# A nanobody against an archaeal LysR family regulator

The starting design is a nanobody (VHH) modelled against a largely helical surface of an archaeal LysR family transcriptional regulator, possibly a single domain of that protein. All structures and mutation effects here come from computation, with nothing measured.

Target: MKLKPKFKLWLEMDGKPIIGEGKADLLMEIYETGSLSAAARNLNISYRHAHEMVSELNERCGMEIIATEVGGASGGGTRLTKKGRKLVESYLAMKDGLENWLESQTI

Starting design: QVQLVESGGGLVQSGDSLRLSCTASGRTSSILTIGWYRQAPGKRRELVADILYGVGTRYADSVKGRFTISRDNTKDTVYLQMNSLKPEDTAVYYCNADDRDSDDDYWGKGTQVTVSS

Predicted starting complex, target first:
Amino acid sequence: MKLKPKFKLWLEMDGKPIIGEGKADLLMEIYETGSLSAAARNLNISYRHAHEMVSELNERCGMEIIATEVGGASGGGTRLTKKGRKLVESYLAMKDGLENWLESQTI
Amino acid sequence: QVQLVESGGGLVQSGDSLRLSCTASGRTSSILTIGWYRQAPGKRRELVADILYGVGTRYADSVKGRFTISRDNTKDTVYLQMNSLKPEDTAVYYCNADDRDSDDDYWGKGTQVTVSS
């Protein structure tokens, strides 16, 4: 029998879910593209859904994880703040650690 | 503390390529992002490209498609491959690392890139 263990990872603050795989993917796309609309397209989700995810993340963290710049005709920017970069790094580092541990396990 | 040492700058002609290297030493495990800024005479220092967690990359619009940043995790080294260089790319290029645990950034001394027409 060949079973492969899997996991779901999310990080919480004060008992509130903050970031799981979906929000981490969104933060990475925002980091790479500088655009919420481009990030949404790359993830195959609506802009409205992506905007709701950003708003929820900022609200639950009580701080600016994602910031919007007022821009010109080429589009204002969306960027991760330093706290946003730390948040997604923490998630990915934890995920990598768990994946490495699981690779060393036998069922 | 982290020390950053750049190399690879020089004088080239428009259309040429150049590869910059930045080697990190010291407490390199504290690095959150690492990448390149540049400063032309009379201008503000601006982001060129950086890497988050070794996987996320971003580029200034002015260099997209021409420059490529990459990281060798086994050597604590980040590279900037600069293709199709233009005179407006002339600047001092600085390696920069952002510390995950403090507000301090680390900067190299810079390496001059000069692109003549």
């Amino acid at each position: 029998m060949k079973l492969k263990p899997k996991f779901k990872l999310w990080l919480e603050m004060d008992g509130k879910p903050i970031i799981g795989e979906g929000k981490a993917d969104l933060l990475m796309e925002i980091y790479e593209t500088g655009s919420l609309s481009a990030a949404a397209r790359n993830l195959n989700i609506s802009y409205r859904h992506a905007h709701e995810m950003v708003s929820e993340l900022n609200e639950r963290c009580g701080m600016e994880i994602i910031a919007t710049e007022v821009g010109g005709a080429s589009g204002g920017g969306t960027r991760l703040t330093k706290k946003g970069r730390k948040l997604v790094e923490s998630y990915l580092a934890m995920k990598d650690g768990l994946e490495n541990w699981l690779e060393s396990q036998t069922i | 503390q982290v020390q950053l040492v750049e190399s690879g700058g020089g004088l080239v002609q428009s259309g040429d390529s150049l590869r910059l290297s930045c080697t990190a030493s010291g407490r390199t495990s504290s690095i959150l992002t690492i990448g390149w800024y540049r400063q032309a005479p009379g201008k503000r220092r601006e982001l060129v490209a950086d890497i988050l967690y070794g996987v996320g990359t971003r580029y200034a619009d002015s260099v997209k498609g021409r420059f490529t940043i990459s990281r060798d995790n086994t050597k604590d080294t980040v590279y900037l491959q600069m293709n199709s260089l233009k005179p407006e790319d002339t600047a001092v290029y600085y390696c920069n690392a952002d510390d995950r645990d403090s507000d301090d950034d680390y900067w190299g001394k810079g390496t001059q890139v000069t692109v003549s027409s």

Numbering runs sequentially along each chain, without an antibody scheme. The binder's CDR2 loop surrounds target Y31, using D50 for a hydrogen bond and L52 and R58 for packing, while its Y53 reaches toward target D96. From CDR1, L32 lies against target R85, K86 and E89. CDR3 supplies salt bridges, from D98 to target K82 and R85 and from R100 to target E89.

Every mutation is in the binder, and each mutant is compared with the parent, the best design so far.

## Around target Y31 and E32

When G56S is introduced, the complex is predicted to be weaker. Glycine in CDR2 only grazes target M28, Y31 and E32, whereas serine packs against them and hydrogen-bonds to E32. That bond may not repay the cost of taking a hydroxyl out of water in a partly nonpolar spot.

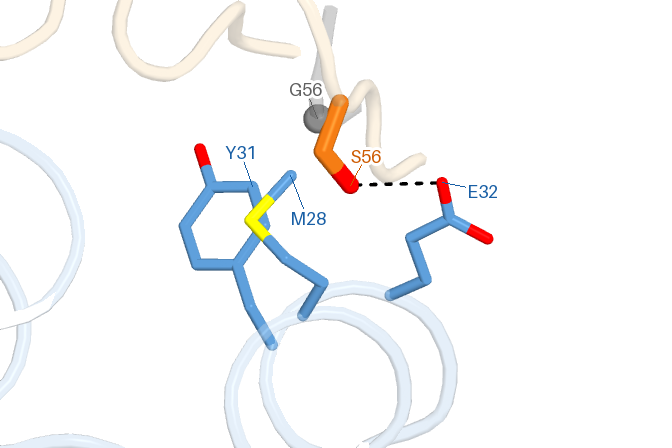
G56S beside target M28, Y31 and E32, with the old side chain gray, the new one orange and target residues blue. The close-ups each come from a single predicted structure, whose polar contacts are dashed; the text counts only contacts that most of the models share.

For R58T, predicted affinity drops sharply. Arginine lies against the ring of target Y31, and with threonine no reliable pose emerges. A short, branched side chain probably cannot replace that long contact.

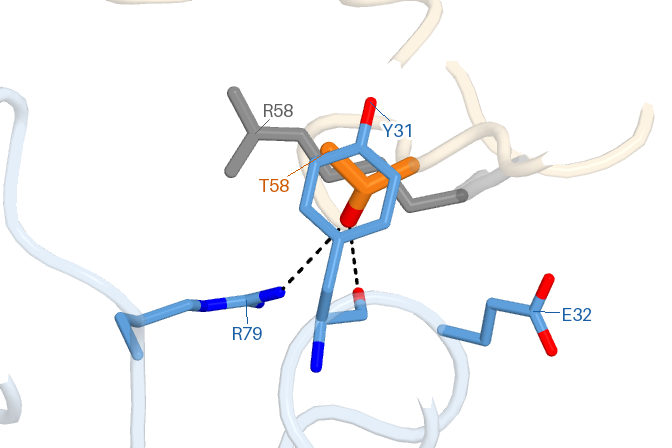
R58T with target Y31, E32 and R79.

With T33D+R100A in place, the binder is expected to match the parent. In CDR1, aspartate turns a marginal contact into a hydrogen bond with target Y31 and a salt bridge with R85. Binder T57 also gains a backbone hydrogen bond to target E32, but A100 gives up the salt bridge to target E89. Gains and losses may cancel, and neither mutation is kept.

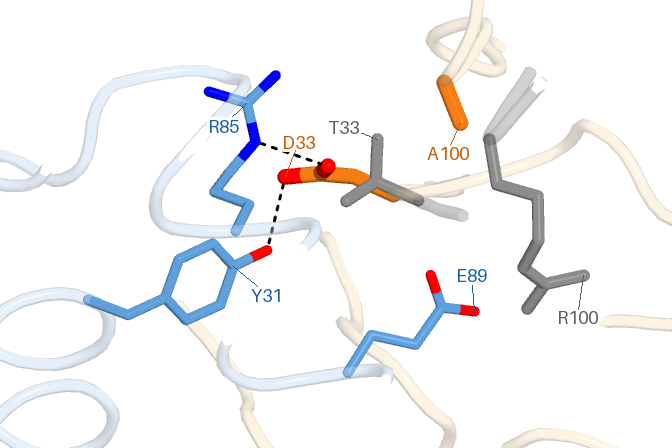
T33D+R100A with target Y31, R85 and E89.

When G56P is introduced, the modelled complex is far weaker. Glycine's light contact with the target gives way to an uncertain pose. Proline restricts the backbone and removes its amide hydrogen, which this loop may not accommodate.

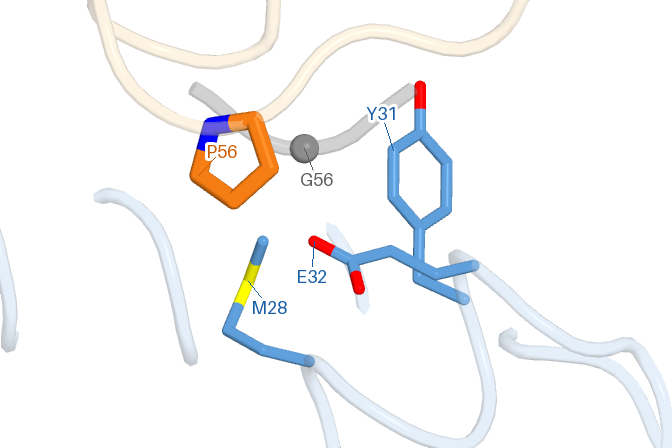
G56P with target M28, Y31 and E32.

For I51L, predicted affinity is essentially flat. Both isomers only brush target Y31, so this CDR2 position seems peripheral. The starting design remains the parent.

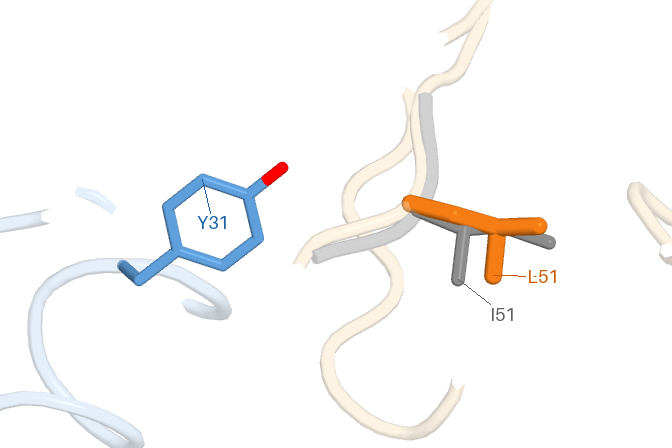
I51L with target Y31.

## Along the helix from target K82 to D96

With Y53A in place, the binder is predicted to outperform the parent. Tyrosine packs against target E89, L92, A93 and D96 and hydrogen-bonds to D96, while alanine keeps only the E89 contact. Elsewhere, binder V55 now meets target M28 and L92, and binder T33 hydrogen-bonds to target R85. Removing the ring may let the loops settle better. This mutant becomes the parent.

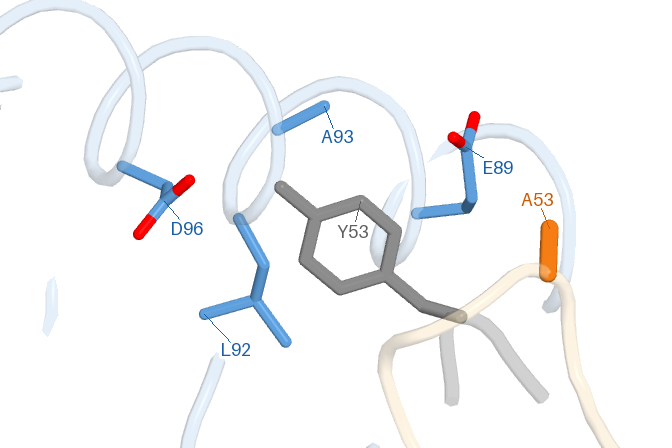
Y53A with target E89, L92, A93 and D96.

When R100K is introduced, the computed complex is about as tight as before. Lysine preserves the salt bridge to target E89, packs against it and makes a backbone hydrogen bond to K86. Binder T57 and R58 gain hydrogen bonds to the target, while T33 and L52 lose theirs and V55 leaves target M28. Either positive side chain seems adequate, and the parent stays.

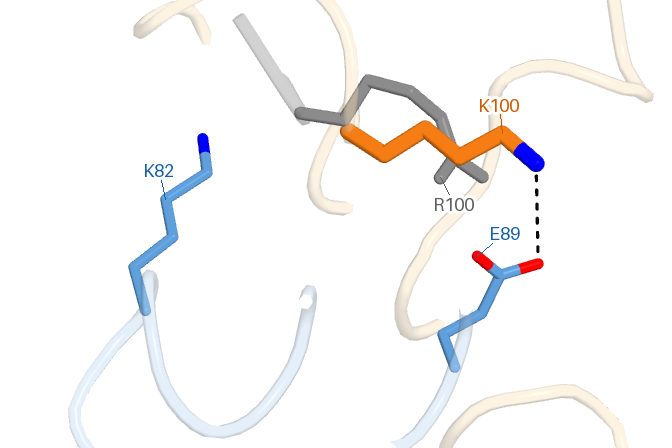
R100K with target K82 and E89.

For D98E+R100K, predicted affinity rises. Glutamate keeps aspartate's salt bridge to target R85 and adds packing against K82, while the other shifts repeat those of R100K alone. Since lysine by itself is neutral, the gain probably comes from glutamate's extra reach, at least alongside K100. Both mutations are carried forward.

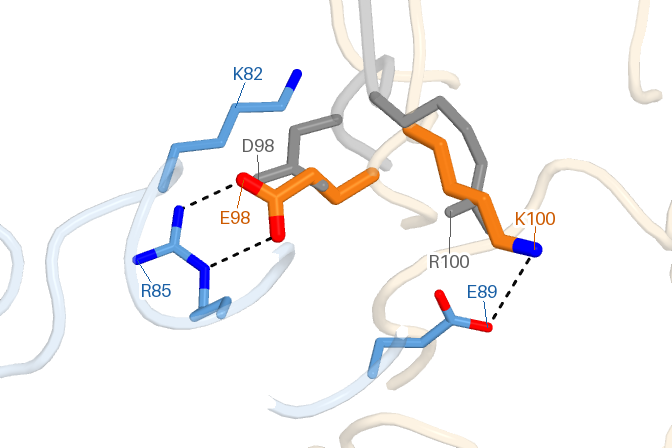
D98E+R100K with target K82, R85 and E89.

## The Y31 contact and the CDR3 charges

With R58L in place, the binder is expected to underperform the parent. Leucine still packs against target Y31 but cannot make the hydrogen bond that arginine forms in this parent. Taken with R58T, this suggests that both length and a polar tip matter.

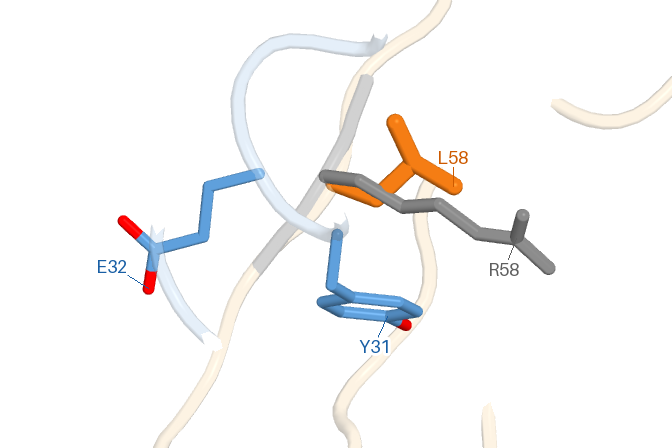
R58L with target Y31 and E32.

When E98Q+K100R is introduced, the complex is predicted to loosen. Glutamine reduces the salt bridge with target R85 to a hydrogen bond and no longer packs against K82. Arginine retains the bridge to target E89. Because arginine and lysine performed alike earlier, the missing negative charge is the likelier cause, although E98Q is not tested alone.

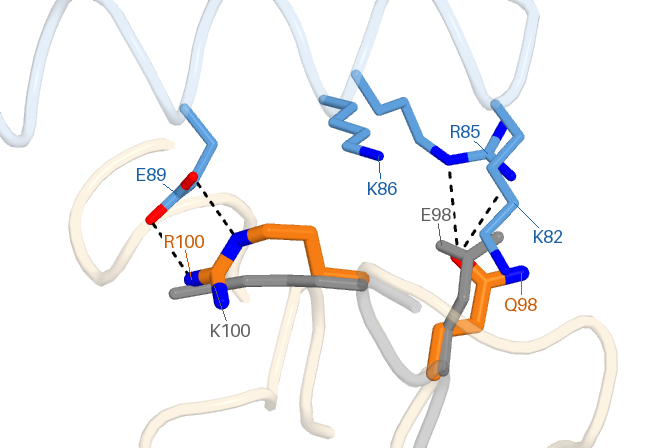
E98Q+K100R with target K82, R85, K86 and E89.

## CDR2 between target M28 and L92

For A53H+G56Y, computed affinity hardly moves. Histidine hydrogen-bonds to target E89 and D96, and tyrosine packs against target M28, Y31, E32 and L92. However, binder L52 loses contact with target R85, and binder R58 loses its hydrogen bond to target Y31 and approaches the like-charged R85. These disturbances may offset the new contacts, and the pair is not kept.

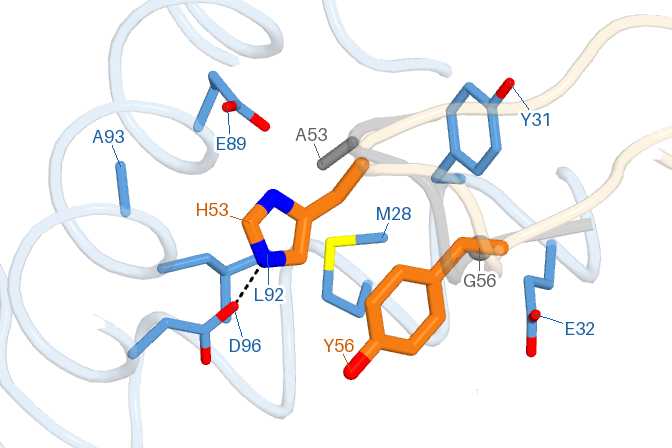
A53H+G56Y with target M28, Y31, E32, E89, L92, A93 and D96.

With G56V in place, the binder is predicted to beat the parent. Valine packs against target M28, Y31 and E32, which glycine scarcely reaches. Binder L52 trades target M28 for V88, and binder T57 loses its backbone hydrogen bond to target E32. Serine touched the same residues in an earlier parent and fared worse, so compact nonpolar bulk is the likely advantage. V56 joins the parent.

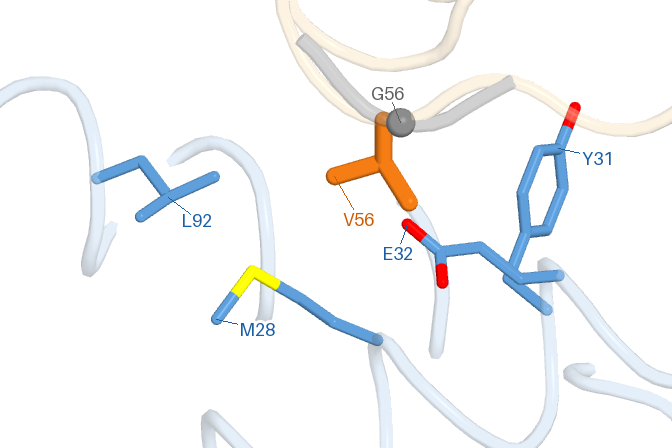
G56V with target M28, Y31, E32 and L92.

When D50Y+L52M is introduced, the modelled complex is much weaker. In the parent, D50 hydrogen-bonds to target Y31, and L52 packs against target Y31, R85 and V88. The mutant has no dependable pose. A bulky ring and a longer, flexible chain could crowd this region, but their effects cannot be separated.

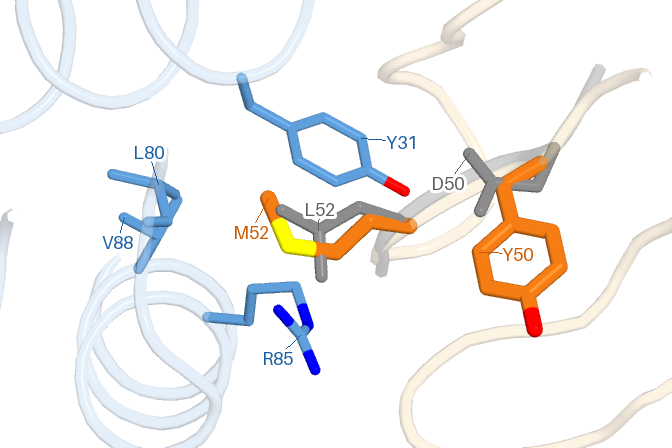
D50Y+L52M with target Y31, L80, R85 and V88.

For T57I, predicted affinity stays about level. Both residues make only glancing contact with target E32, so the added nonpolar surface probably has little to cover. The parent is unchanged.

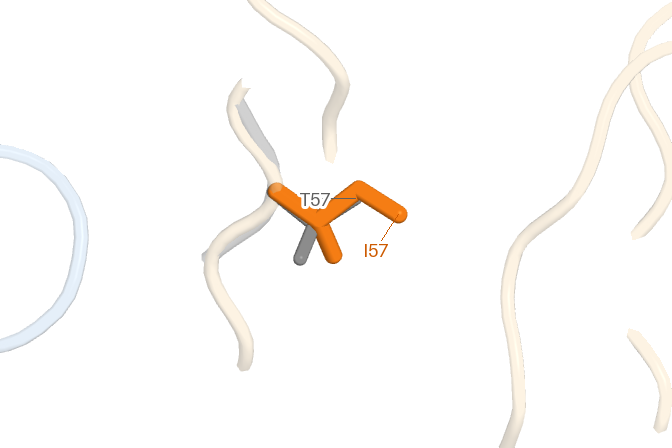
T57I, with no target residue close enough to be drawn.

## Around target V88 and E89

With L52I+K100Y in place, the binder is expected to fall far below the parent. Isoleucine keeps target Y31 and R85 but touches E89 instead of V88. Tyrosine hydrogen-bonds to target K83 and packs against K86, giving up the E89 salt bridge. Binder R58 also loses its hydrogen bond to target Y31 and its packing against E32. That salt bridge disappeared in T33D+R100A without a net penalty, so disturbed CDR2 packing may contribute, though neither mutation is isolated.

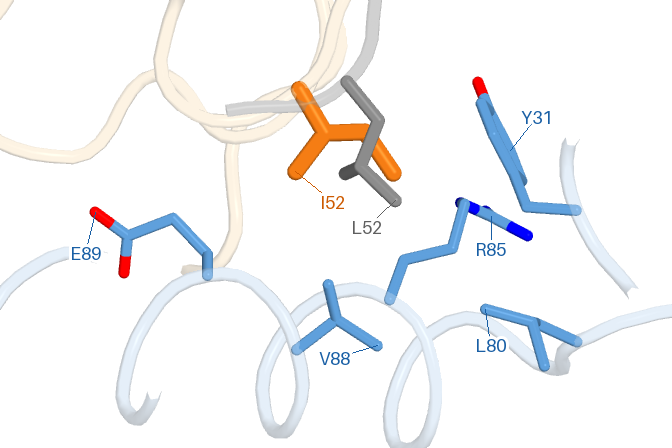
L52I with target Y31, L80, R85, V88 and E89.

When A53Y is introduced, the complex is predicted to be weaker. Restoring tyrosine recovers packing against target L92, A93 and D96 and the hydrogen bond to D96. Those contacts do not explain the decline, but the result agrees with Y53A: alanine is preferred to tyrosine in both backgrounds.

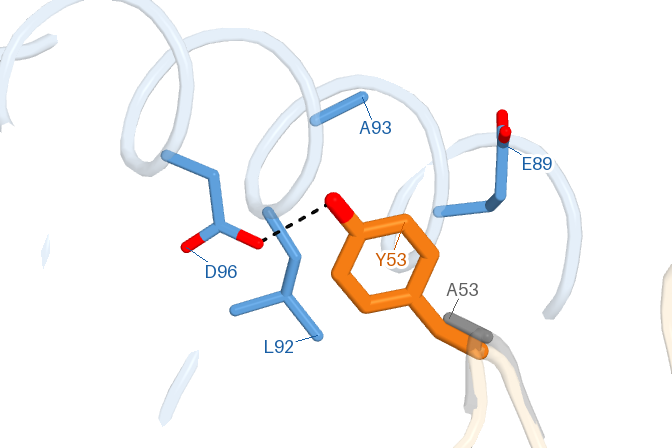
A53Y with target E89, L92, A93 and D96.

## What this target wants from a binder

The best design carries Y53A+G56V+D98E+R100K. It has a confidently modelled interface and is predicted to bind far better than the starting design.

Final design: QVQLVESGGGLVQSGDSLRLSCTASGRTSSILTIGWYRQAPGKRRELVADILAGVVTRYADSVKGRFTISRDNTKDTVYLQMNSLKPEDTAVYYCNAEDKDSDDDYWGKGTQVTVSS

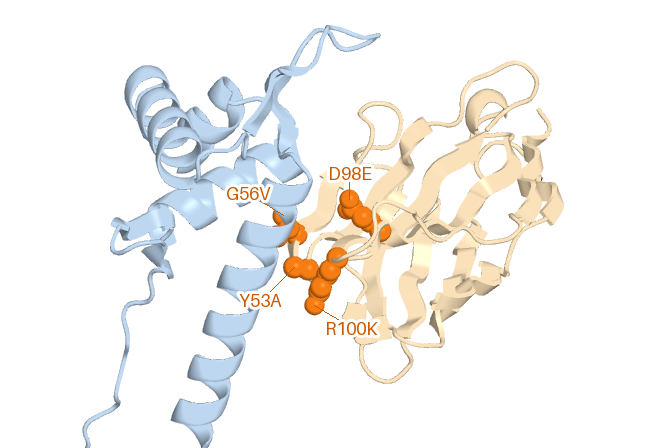
The final complex, with the target pale blue, the binder pale orange and side chains that differ from the start as orange spheres.

The predictions favor enclosing target Y31 with CDR2. Binder D50 and the long R58 supply hydrogen bonds, L52 packs between target Y31, R85 and V88, and a compact nonpolar V56 covers target M28, Y31 and E32. Small alanine suits binder position 53, while positions 51 and 57 tolerate the modest swaps tried.

Along the target's charged helix, the predictions favor glutamate at binder position 98 for target K82 and R85. Lysine or arginine at binder position 100 pairs with target E89, though the need for that charge is less certain. Binder L32 packs along this helix, and D99 and S102 make backbone hydrogen bonds to target K82, but none of them is varied.

The predictions disfavor serine or proline at binder position 56, threonine or leucine at 58, and tyrosine at 53. They also disfavor the pairs that replace L52 or neutralize E98. Extra contacts help only some of these designs, so each is best judged alongside what happens to its neighbors.